Student: Which surface of the target does this binder cover? The target is a transcriptional regulator from Verrucomicrobiota, and the design is a 93-residue minibinder.

Target: MAHKIRLKKVTIVGERVLYDDLIDLLKRHHVSGWTAKNVIGEGSRGVHASDWEGSNTQIYTLVTEQIADAIMDEIAALYFENWSVVVYSQDVEVLRGNKYQAQ

Starting binder: GLIRLFAENPELLLDALEGMKTPEDVIRAARDILAAEDPELGEFVARKAKEKMDRFEADAARLGVEVDPEQVADLVRRLVVVSLRTHEREQAQ

The two are predicted to dock like this:
Amino acid sequence: MAHKIRLKKVTIVGERVLYDDLIDLLKRHHVSGWTAKNVIGEGSRGVHASDWEGSNTQIYTLVTEQIADAIMDEIAALYFENWSVVVYSQDVEVLRGNKYQAQ
Amino acid sequence: GLIRLFAENPELLLDALEGMKTPEDVIRAARDILAAEDPELGEFVARKAKEKMDRFEADAARLGVEVDPEQVADLVRRLVVVSLRTHEREQAQ
Repeated sequence: MAHKIRLKKVTIVGERVLYDDLIDLLKRHHVSGWTAKNVIGEGSRGVHASDWEGSNTQIYTLVTEQIADAIMDEIAALYFENWSVVVYSQDVEVLRGNKYQAQ
Repeated sequence: GLIRLFAENPELLLDALEGMKTPEDVIRAARDILAAEDPELGEFVARKAKEKMDRFEADAARLGVEVDPEQVADLVRRLVVVSLRTHEREQAQ
């Protein structure tokens, strides 16, 4: 029988020029992995020089609540003043979730 | 030190770079300002900002998107600041 564990899914959407910095941020928090894709945002088309196909990135990771809070705090501290970056978390249940606990 | 001051007060570095008209001048000025205290950090920040600027411009050119040079200079100023702040956080670990 599959074992469910509760985690946070942290999602970051930001300008693609920040991709490597955002991945490095996740690595500093010792996440077990991430998923990323290039995306286009409706607001990005109207307001920034980077408002074309693939101009933004969406990155998500599955982490504990403690790590999710730390990631969101650092993103706010580094990016919110000068960059168009969105970060949020969602409660999720995952099978084989122990591998996503970075403790 | 001057580097910690800029990392904790990024608007001071942004203001120091505001008068530069081209992205290349912004990178050069950022290198020089930081190199006054730490030449290796000046080179690191300049290299990172240039790499990101070059990728941005290559993508724009590939897609036929024209970008305003002043917008690119603003992007580069922000890239300099985030590169410095990221580096300082890594050194604090």

Tutor: It covers a hydrophobic patch formed by the target's Val17, Trp52, Leu78, Tyr79 and Trp83, along with its charged Glu15, Arg16, Asp20, Asp21, Arg28 and Glu74, mainly using binder helices 4 and 5. Every structure and binding outcome here is computed, not measured.

Student: My colleague expects poorer binding from a binder with leucine in place of Val45, isoleucine in place of Val82 and leucine in place of Glu90. Do you agree?

Tutor: Yes, predicted binding falls below the reference, meaning the best design so far. Val82 originally rests against target Tyr79 and Glu90 pairs with target Arg28, while Val45 has no steady partner. This candidate cannot be placed reliably, so the cause is unclear.

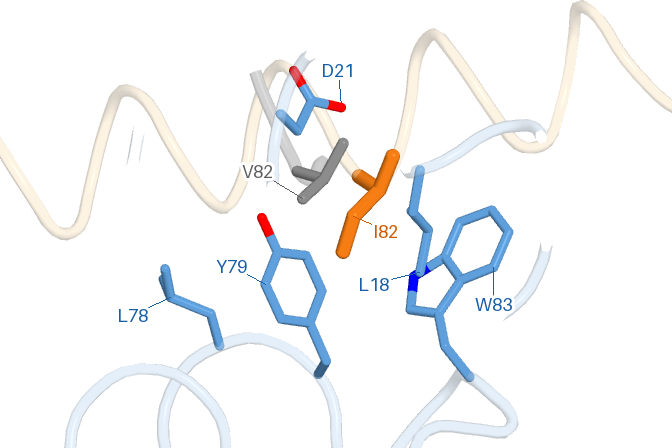
Isoleucine in place of Val82 near target Leu78, Tyr79 and Trp83, with the old side chain gray, the new orange and target residues blue. Dashes in these pictures mark polar contacts in a single prediction; the description keeps to bonds found in a majority of the models.

Student: Do phenylalanine in place of Leu14, glutamine in place of Lys52 and phenylalanine in place of Leu75 improve complementarity?

Tutor: No, modelled binding worsens, with no dependable pose. Leu14 only grazes the target, but Lys52 forms a salt bridge with target Asp21 and Leu75 lies against target Trp83. Lost charge or added bulk could be responsible.

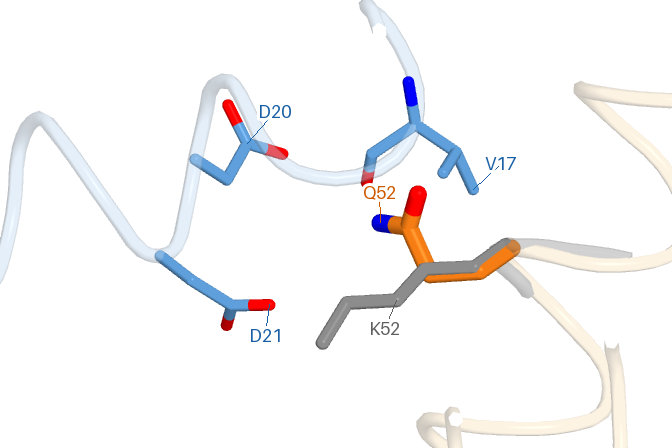
Glutamine in place of Lys52, overlaid on the reference pose near target Val17, Asp20 and Asp21.

Student: With glutamate in place of Leu14 and tyrosine in place of Gln93, is the complex more or less stable?

Tutor: Less stable, by prediction, and its arrangement is uncertain. The original residues merely brush target Asn82 and Arg28 respectively, so the contacts don't explain it.

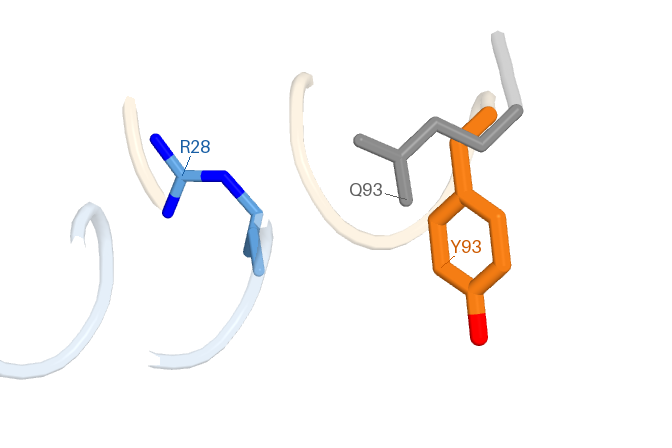
Tyrosine in place of Gln93, beside target Arg28.

Student: Do lysine in place of Asp59, alanine in place of Gln71 and alanine in place of Val82 sacrifice binding strength?

Tutor: Yes, predicted strength drops, and no clear pose emerges. Asp59 pairs with target Arg16, which might repel lysine, and alanine at 82 offers target Tyr79 less surface. Gln71 has no lasting contact to lose.

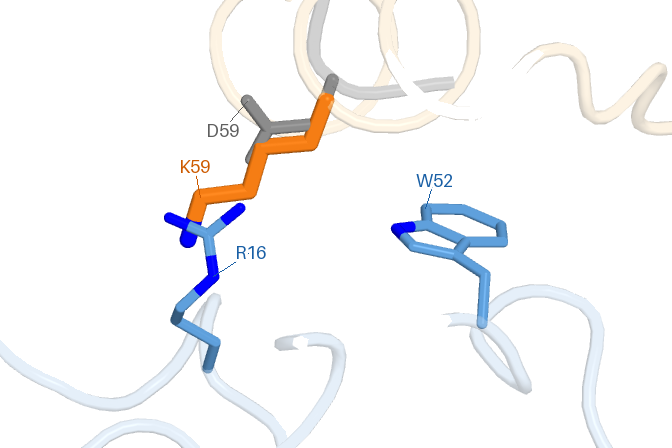
Lysine in place of Asp59, overlaid on the reference pose near target Arg16 and Trp52.

Student: Tell me plainly whether valine in place of Glu57 with serine in place of Leu63 helps or harms.

Tutor: It helps predicted binding, and this candidate becomes the reference. Both sit in helix 4. Position 57 stays off the target, and serine meets target Trp52 as leucine does, so the reason isn't evident.

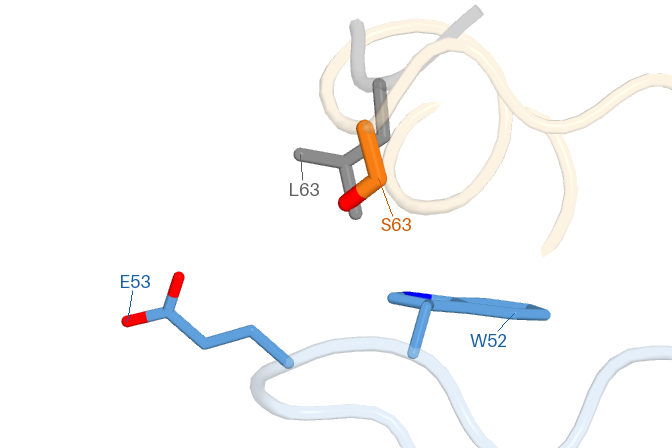
Serine in place of Leu63, near target Trp52 and Glu53.

Student: Is binding poorer, as my colleague suspects, with glutamate in place of Phe56, tyrosine in place of Arg85 and glycine in place of Arg89?

Tutor: Yes, it is predicted to be poorer. The binder shifts, and position 56 moves from target Trp52 to target Val17, an unpromising neighbour for a charge. Tyr85 trades a hydrogen bond to the target's Ala77 backbone for contact with its Leu78, while Gly89 gives up target Glu74 and Leu78.

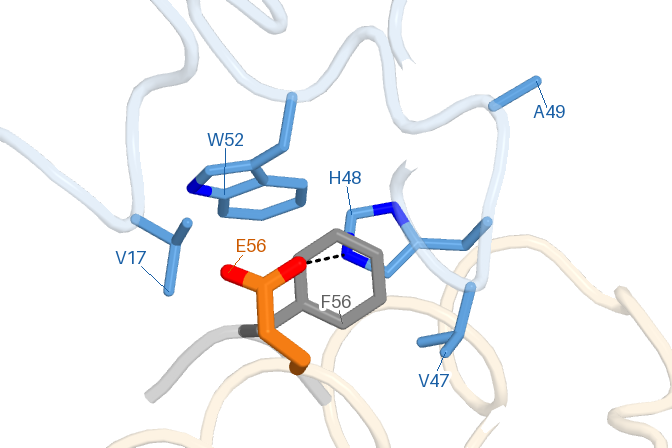
Glutamate in place of Phe56, near target Val17, Ala49 and Trp52.

Student: Do aspartate in place of Arg78 and methionine in place of Arg85 make a better fit?

Tutor: No, computed binding is far worse, without a trustworthy pose. Arg78, in helix 5, pairs with the target's Glu15, hydrogen-bonds to its Asn82 backbone and lies against its Trp83. Aspartate probably repels that glutamate, and methionine's side chain cannot donate Arg85's hydrogen bond.

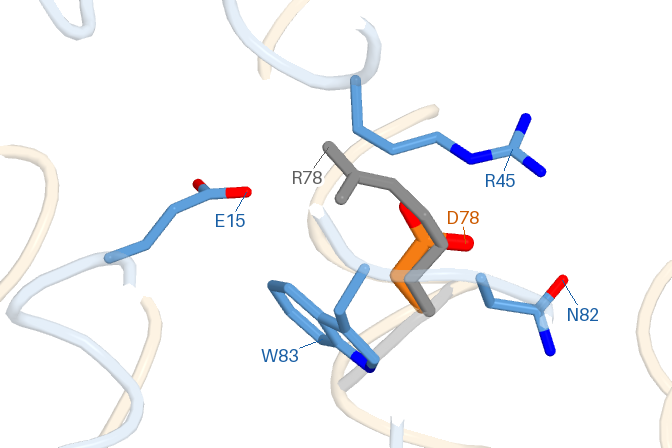
Aspartate in place of Arg78, overlaid on the reference pose near target Glu15, Asn82 and Trp83.

Student: Would glutamine in place of Asp59 and asparagine in place of Ser63 raise or lower the complex's stability?

Tutor: Lower it greatly, the prediction says. The reference uses these positions for a salt bridge to target Arg16 and packing against target Trp52. Both may suffer, but the candidate's placement is too uncertain to tell.

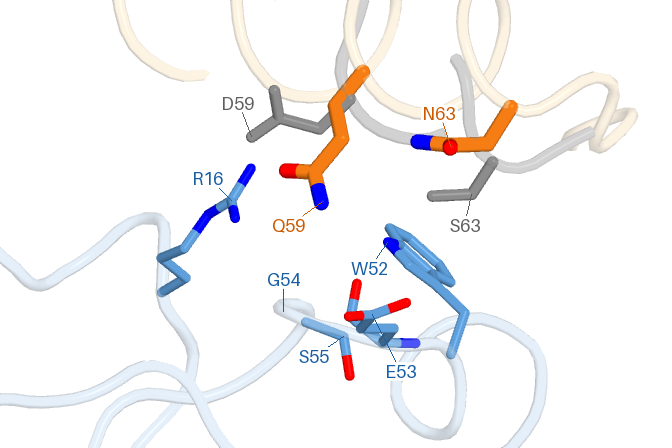
Glutamine in place of Asp59 and asparagine in place of Ser63, overlaid on the reference pose near target Arg16 and Trp52.

Student: Do leucine in place of Phe6, glutamine in place of Glu11 and glutamate in place of Gln71 cost any strength?

Tutor: No, predicted strength improves, and all three carry forward. None makes steady contact, but Gln11, in helix 2, removes a negative charge near target Glu81. Relieved repulsion is plausible, though that mutation isn't tested alone.

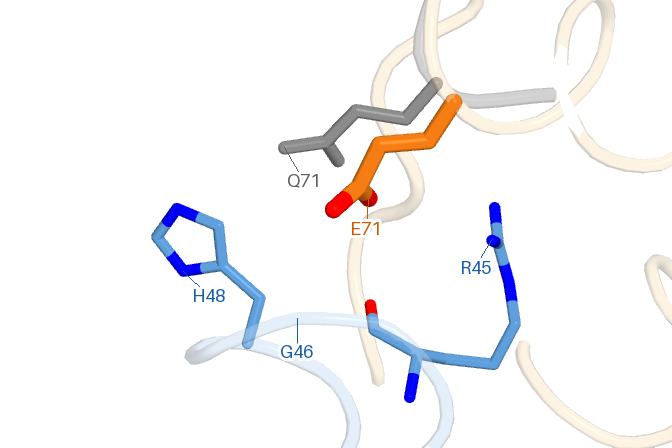
Glutamate in place of Gln71, near target Arg45 and His48.

Student: Do glutamine in place of Met20 and leucine in place of Lys52 help or harm?

Tutor: They harm modelled binding. Loop position 20 stays off the target, while Leu52 loses the bridge to target Asp21 and only skims target Val17. The binder shifts, shedding contacts with target Glu74, Ala77 and Tyr79, so the bridge may help position it.

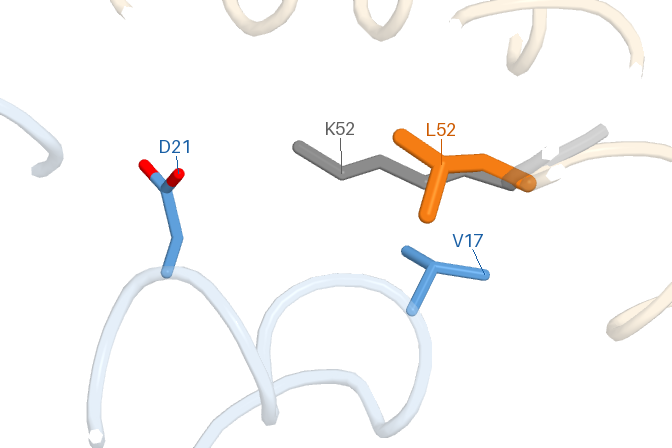
Leucine in place of Lys52, near target Val17 and Asp21.

Student: My colleague thinks valine in place of Ile3, asparagine in place of Arg62 and leucine in place of Glu90 weaken binding. Is that true?

Tutor: No, predicted binding strengthens, making this the reference. Positions 3 and 62 have no steady contact. Leu90 loses the salt bridge to target Arg28 yet still lies against it, perhaps along its hydrocarbon stem. Binder Val82 gains target Trp83, and binder Arg85 pairs with target Glu81. Leu90 also appears in the first candidate, so its companions evidently matter.

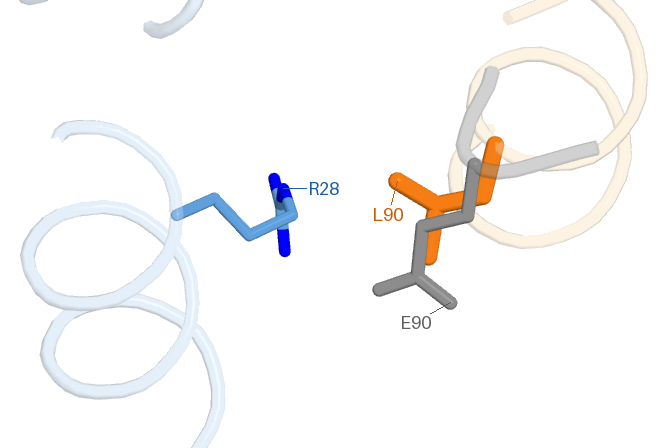
Leucine in place of Glu90, beside target Arg28.

Student: Is complementarity improved by valine in place of Arg78, tyrosine in place of Leu79 and phenylalanine in place of Arg89?

Tutor: No, expected binding worsens sharply. Val78 and Phe89 still pack but forfeit the bridges to target Glu15 and Glu74. Tyr79 keeps the target's Val17 but loses its Trp83, and the binder moves. The new hydrophobic contacts apparently cannot compensate.

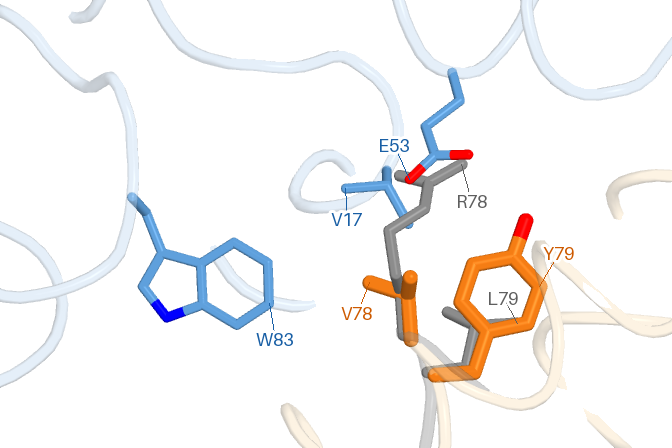
Valine in place of Arg78 and tyrosine in place of Leu79 near target Val17 and Trp83, with the old binder overlaid on the new pose.

Student: Is the complex more or less stable with leucine in place of Phe56 and lysine in place of Leu79?

Tutor: Much less stable, as modelled. Leu56 loses phenylalanine's faint contacts, and the pose changes. Lys79 exchanges packing against target Val17 and Trp83 for a bridge to target Asp21, probably a poor trade on a hydrophobic patch.

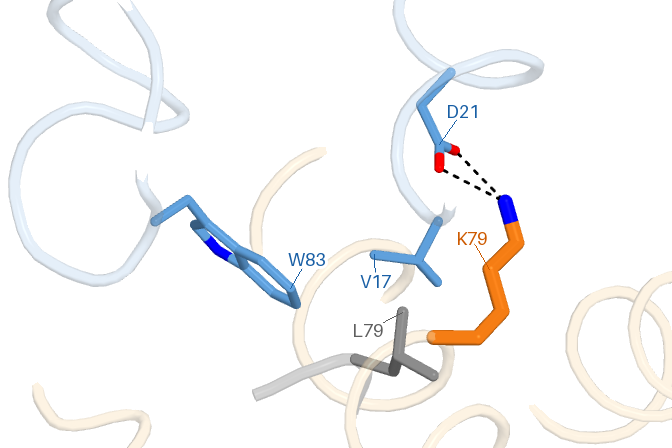
Lysine in place of Leu79, near target Val17, Asp21 and Trp83.

Student: Is strength sacrificed with asparagine in place of Lys52, tyrosine in place of Ser63 and phenylalanine in place of Arg89?

Tutor: Yes, computed strength falls. Asn52 reduces the bridge with target Asp21 to a hydrogen bond, Tyr63 leaves target Trp52 for target Asn38, and Phe89 keeps its packing without the charge pairing. New bridges from binder Lys48 to target Asp21 and Asp24 seem insufficient.

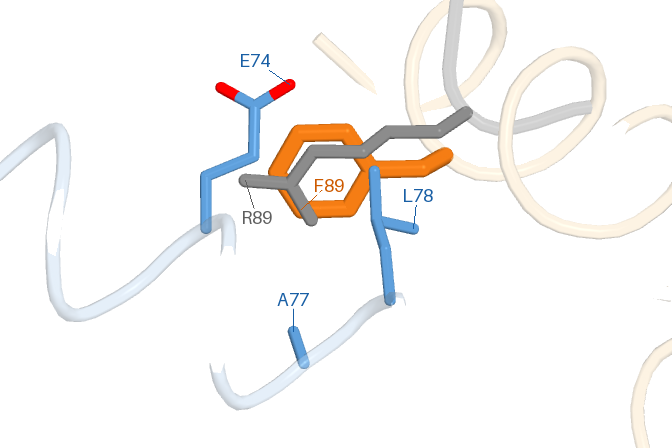
Phenylalanine in place of Arg89, near target Glu74, Ala77 and Leu78.

Student: Plainly, do glycine in place of Asp59, phenylalanine in place of Glu71 and leucine in place of Val81 help or harm?

Tutor: Neither, really: predicted binding is similar, and the reference stands. Gly59 loses the bridge to target Arg16, Phe71 gains packing against target Arg45 and Val47, and position 81 still grazes target Asn82. The bridge may be dispensable, or the new packing may offset its loss.

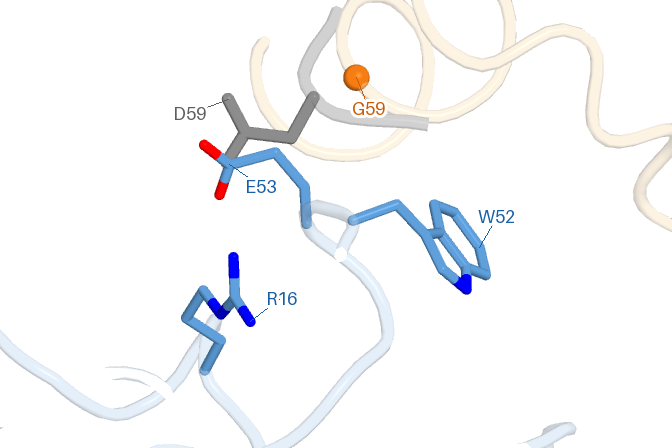
Glycine in place of Asp59, near target Arg16, Trp52 and Glu53.

Student: Would you expect, like my colleague, weaker binding with glycine in place of Val65, valine in place of Glu71 and glutamate in place of Leu90?

Tutor: Yes, that is the prediction. Val71 reaches target Ala49 and Glu90 regains its bridge to target Arg28, but Gly65 lets go of target Trp52. Losing that loop contact may outweigh the gains, or leucine may suit position 90 better.

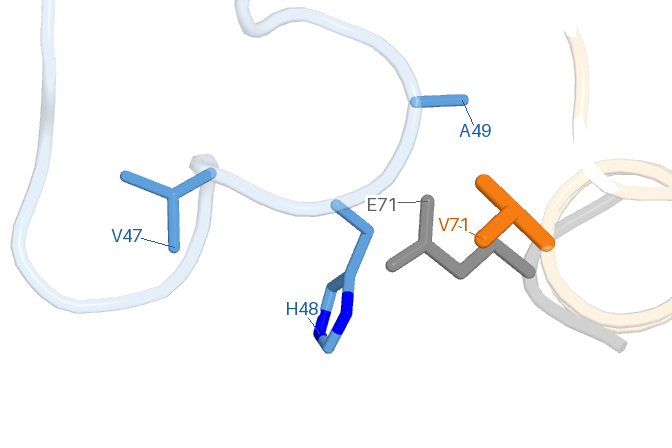
Valine in place of Glu71, near target Val47, His48 and Ala49.

Student: Do glycine in place of Glu71 and alanine in place of Arg78 improve the fit?

Tutor: No, modelled binding worsens. Position 71 makes only glancing contact either way. Ala78 keeps the target's Trp83 but loses its Glu15 and Asn82, again suggesting that arginine's reach and charge matter.

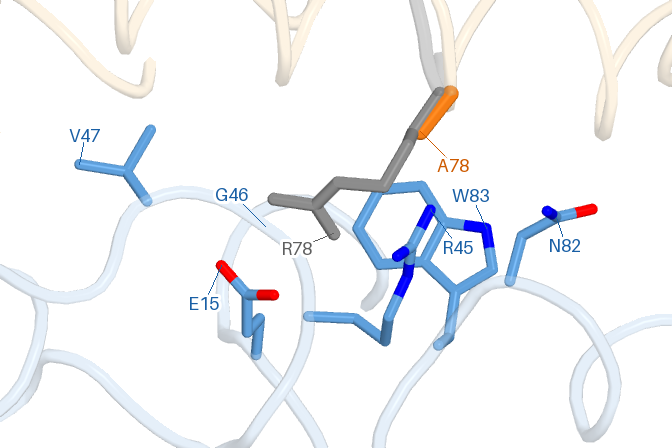
Alanine in place of Arg78, near target Glu15, Asn82 and Trp83.

Student: Would aspartate in place of Glu71 and methionine in place of Arg89 leave the complex more or less stable?

Tutor: About equally stable in the prediction, so the reference stays. Asp71 remains peripheral. Met89 lies against target Glu74 and Leu78 without arginine's salt bridge, hinting that a long, flexible chain does much of the work.

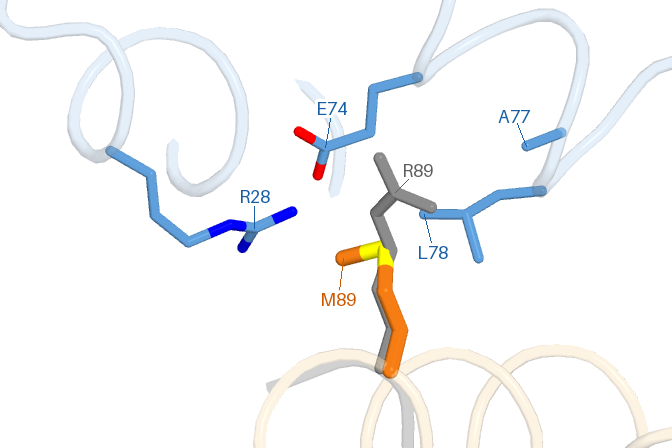
Methionine in place of Arg89, near target Glu74 and Leu78.

Student: Do proline in place of Val67 and isoleucine in place of Thr86 sacrifice strength?

Tutor: No, predicted strength improves, and both are kept. Threonine scarcely reaches target Leu78, whereas Ile86 settles against it and target Asp21, plausibly extending helix 5's hydrophobic face. Pro67 brushes target Ala49 and might stiffen the binder's loop. Either could contribute.

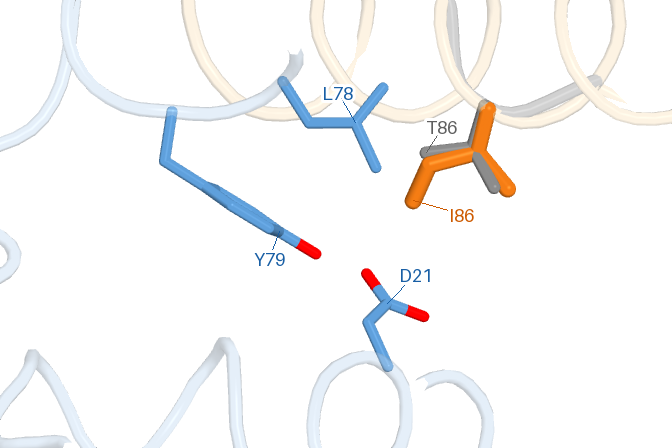
Isoleucine in place of Thr86, near target Asp21, Leu78 and Tyr79.

Student: Which design is best overall?

Tutor: That last candidate, with a confidently modelled interface and far better predicted binding than the start. It carries Val3, Leu6, Gln11, Val57, Asn62, Ser63, Pro67, Glu71, Ile86 and Leu90.

Final binder: GLVRLLAENPQLLLDALEGMKTPEDVIRAARDILAAEDPELGEFVARKAKEKMDRFVADAANSGVEPDPEEVADLVRRLVVVSLRIHERLQAQ

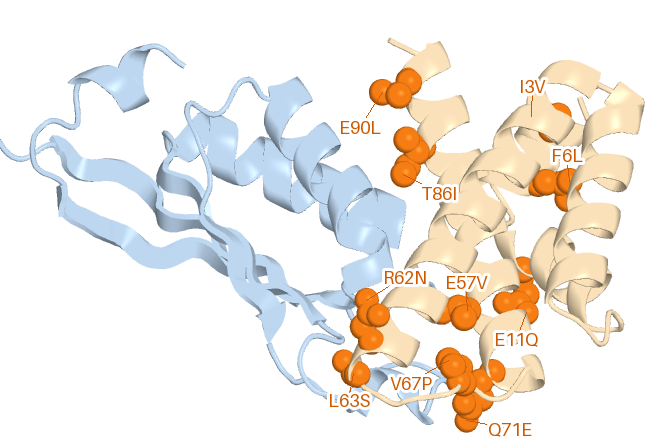
The whole final complex, with the target pale blue, the binder pale orange and side chains that differ from the start as orange spheres.

Student: What does this target want from a binder?

Tutor: The predictions favor an aliphatic face on helix 5: Leu75, Leu79, Val82 and Ile86 covering the target's Val17, Leu78, Tyr79 and Trp83, with Leu90 against its Arg28. The binder's Asp59, Ala60, Ser63 and Val65 surround target Trp52 with modestly sized side chains. Long, positive side chains are favored at binder Lys52 and Arg78, facing target Asp21 and Glu15. The salt bridges from binder Asp59 and Arg89 look more negotiable, with methionine tolerated at 89.

Because the mutations come in groups, these preferences are inferences. Still, the predictions argue against removing the binder's positive charge at 52 or 78, putting polar groups at 79, enlarging Ser63, stripping contacts from target Trp52, or leaving a negative charge beside target Glu81.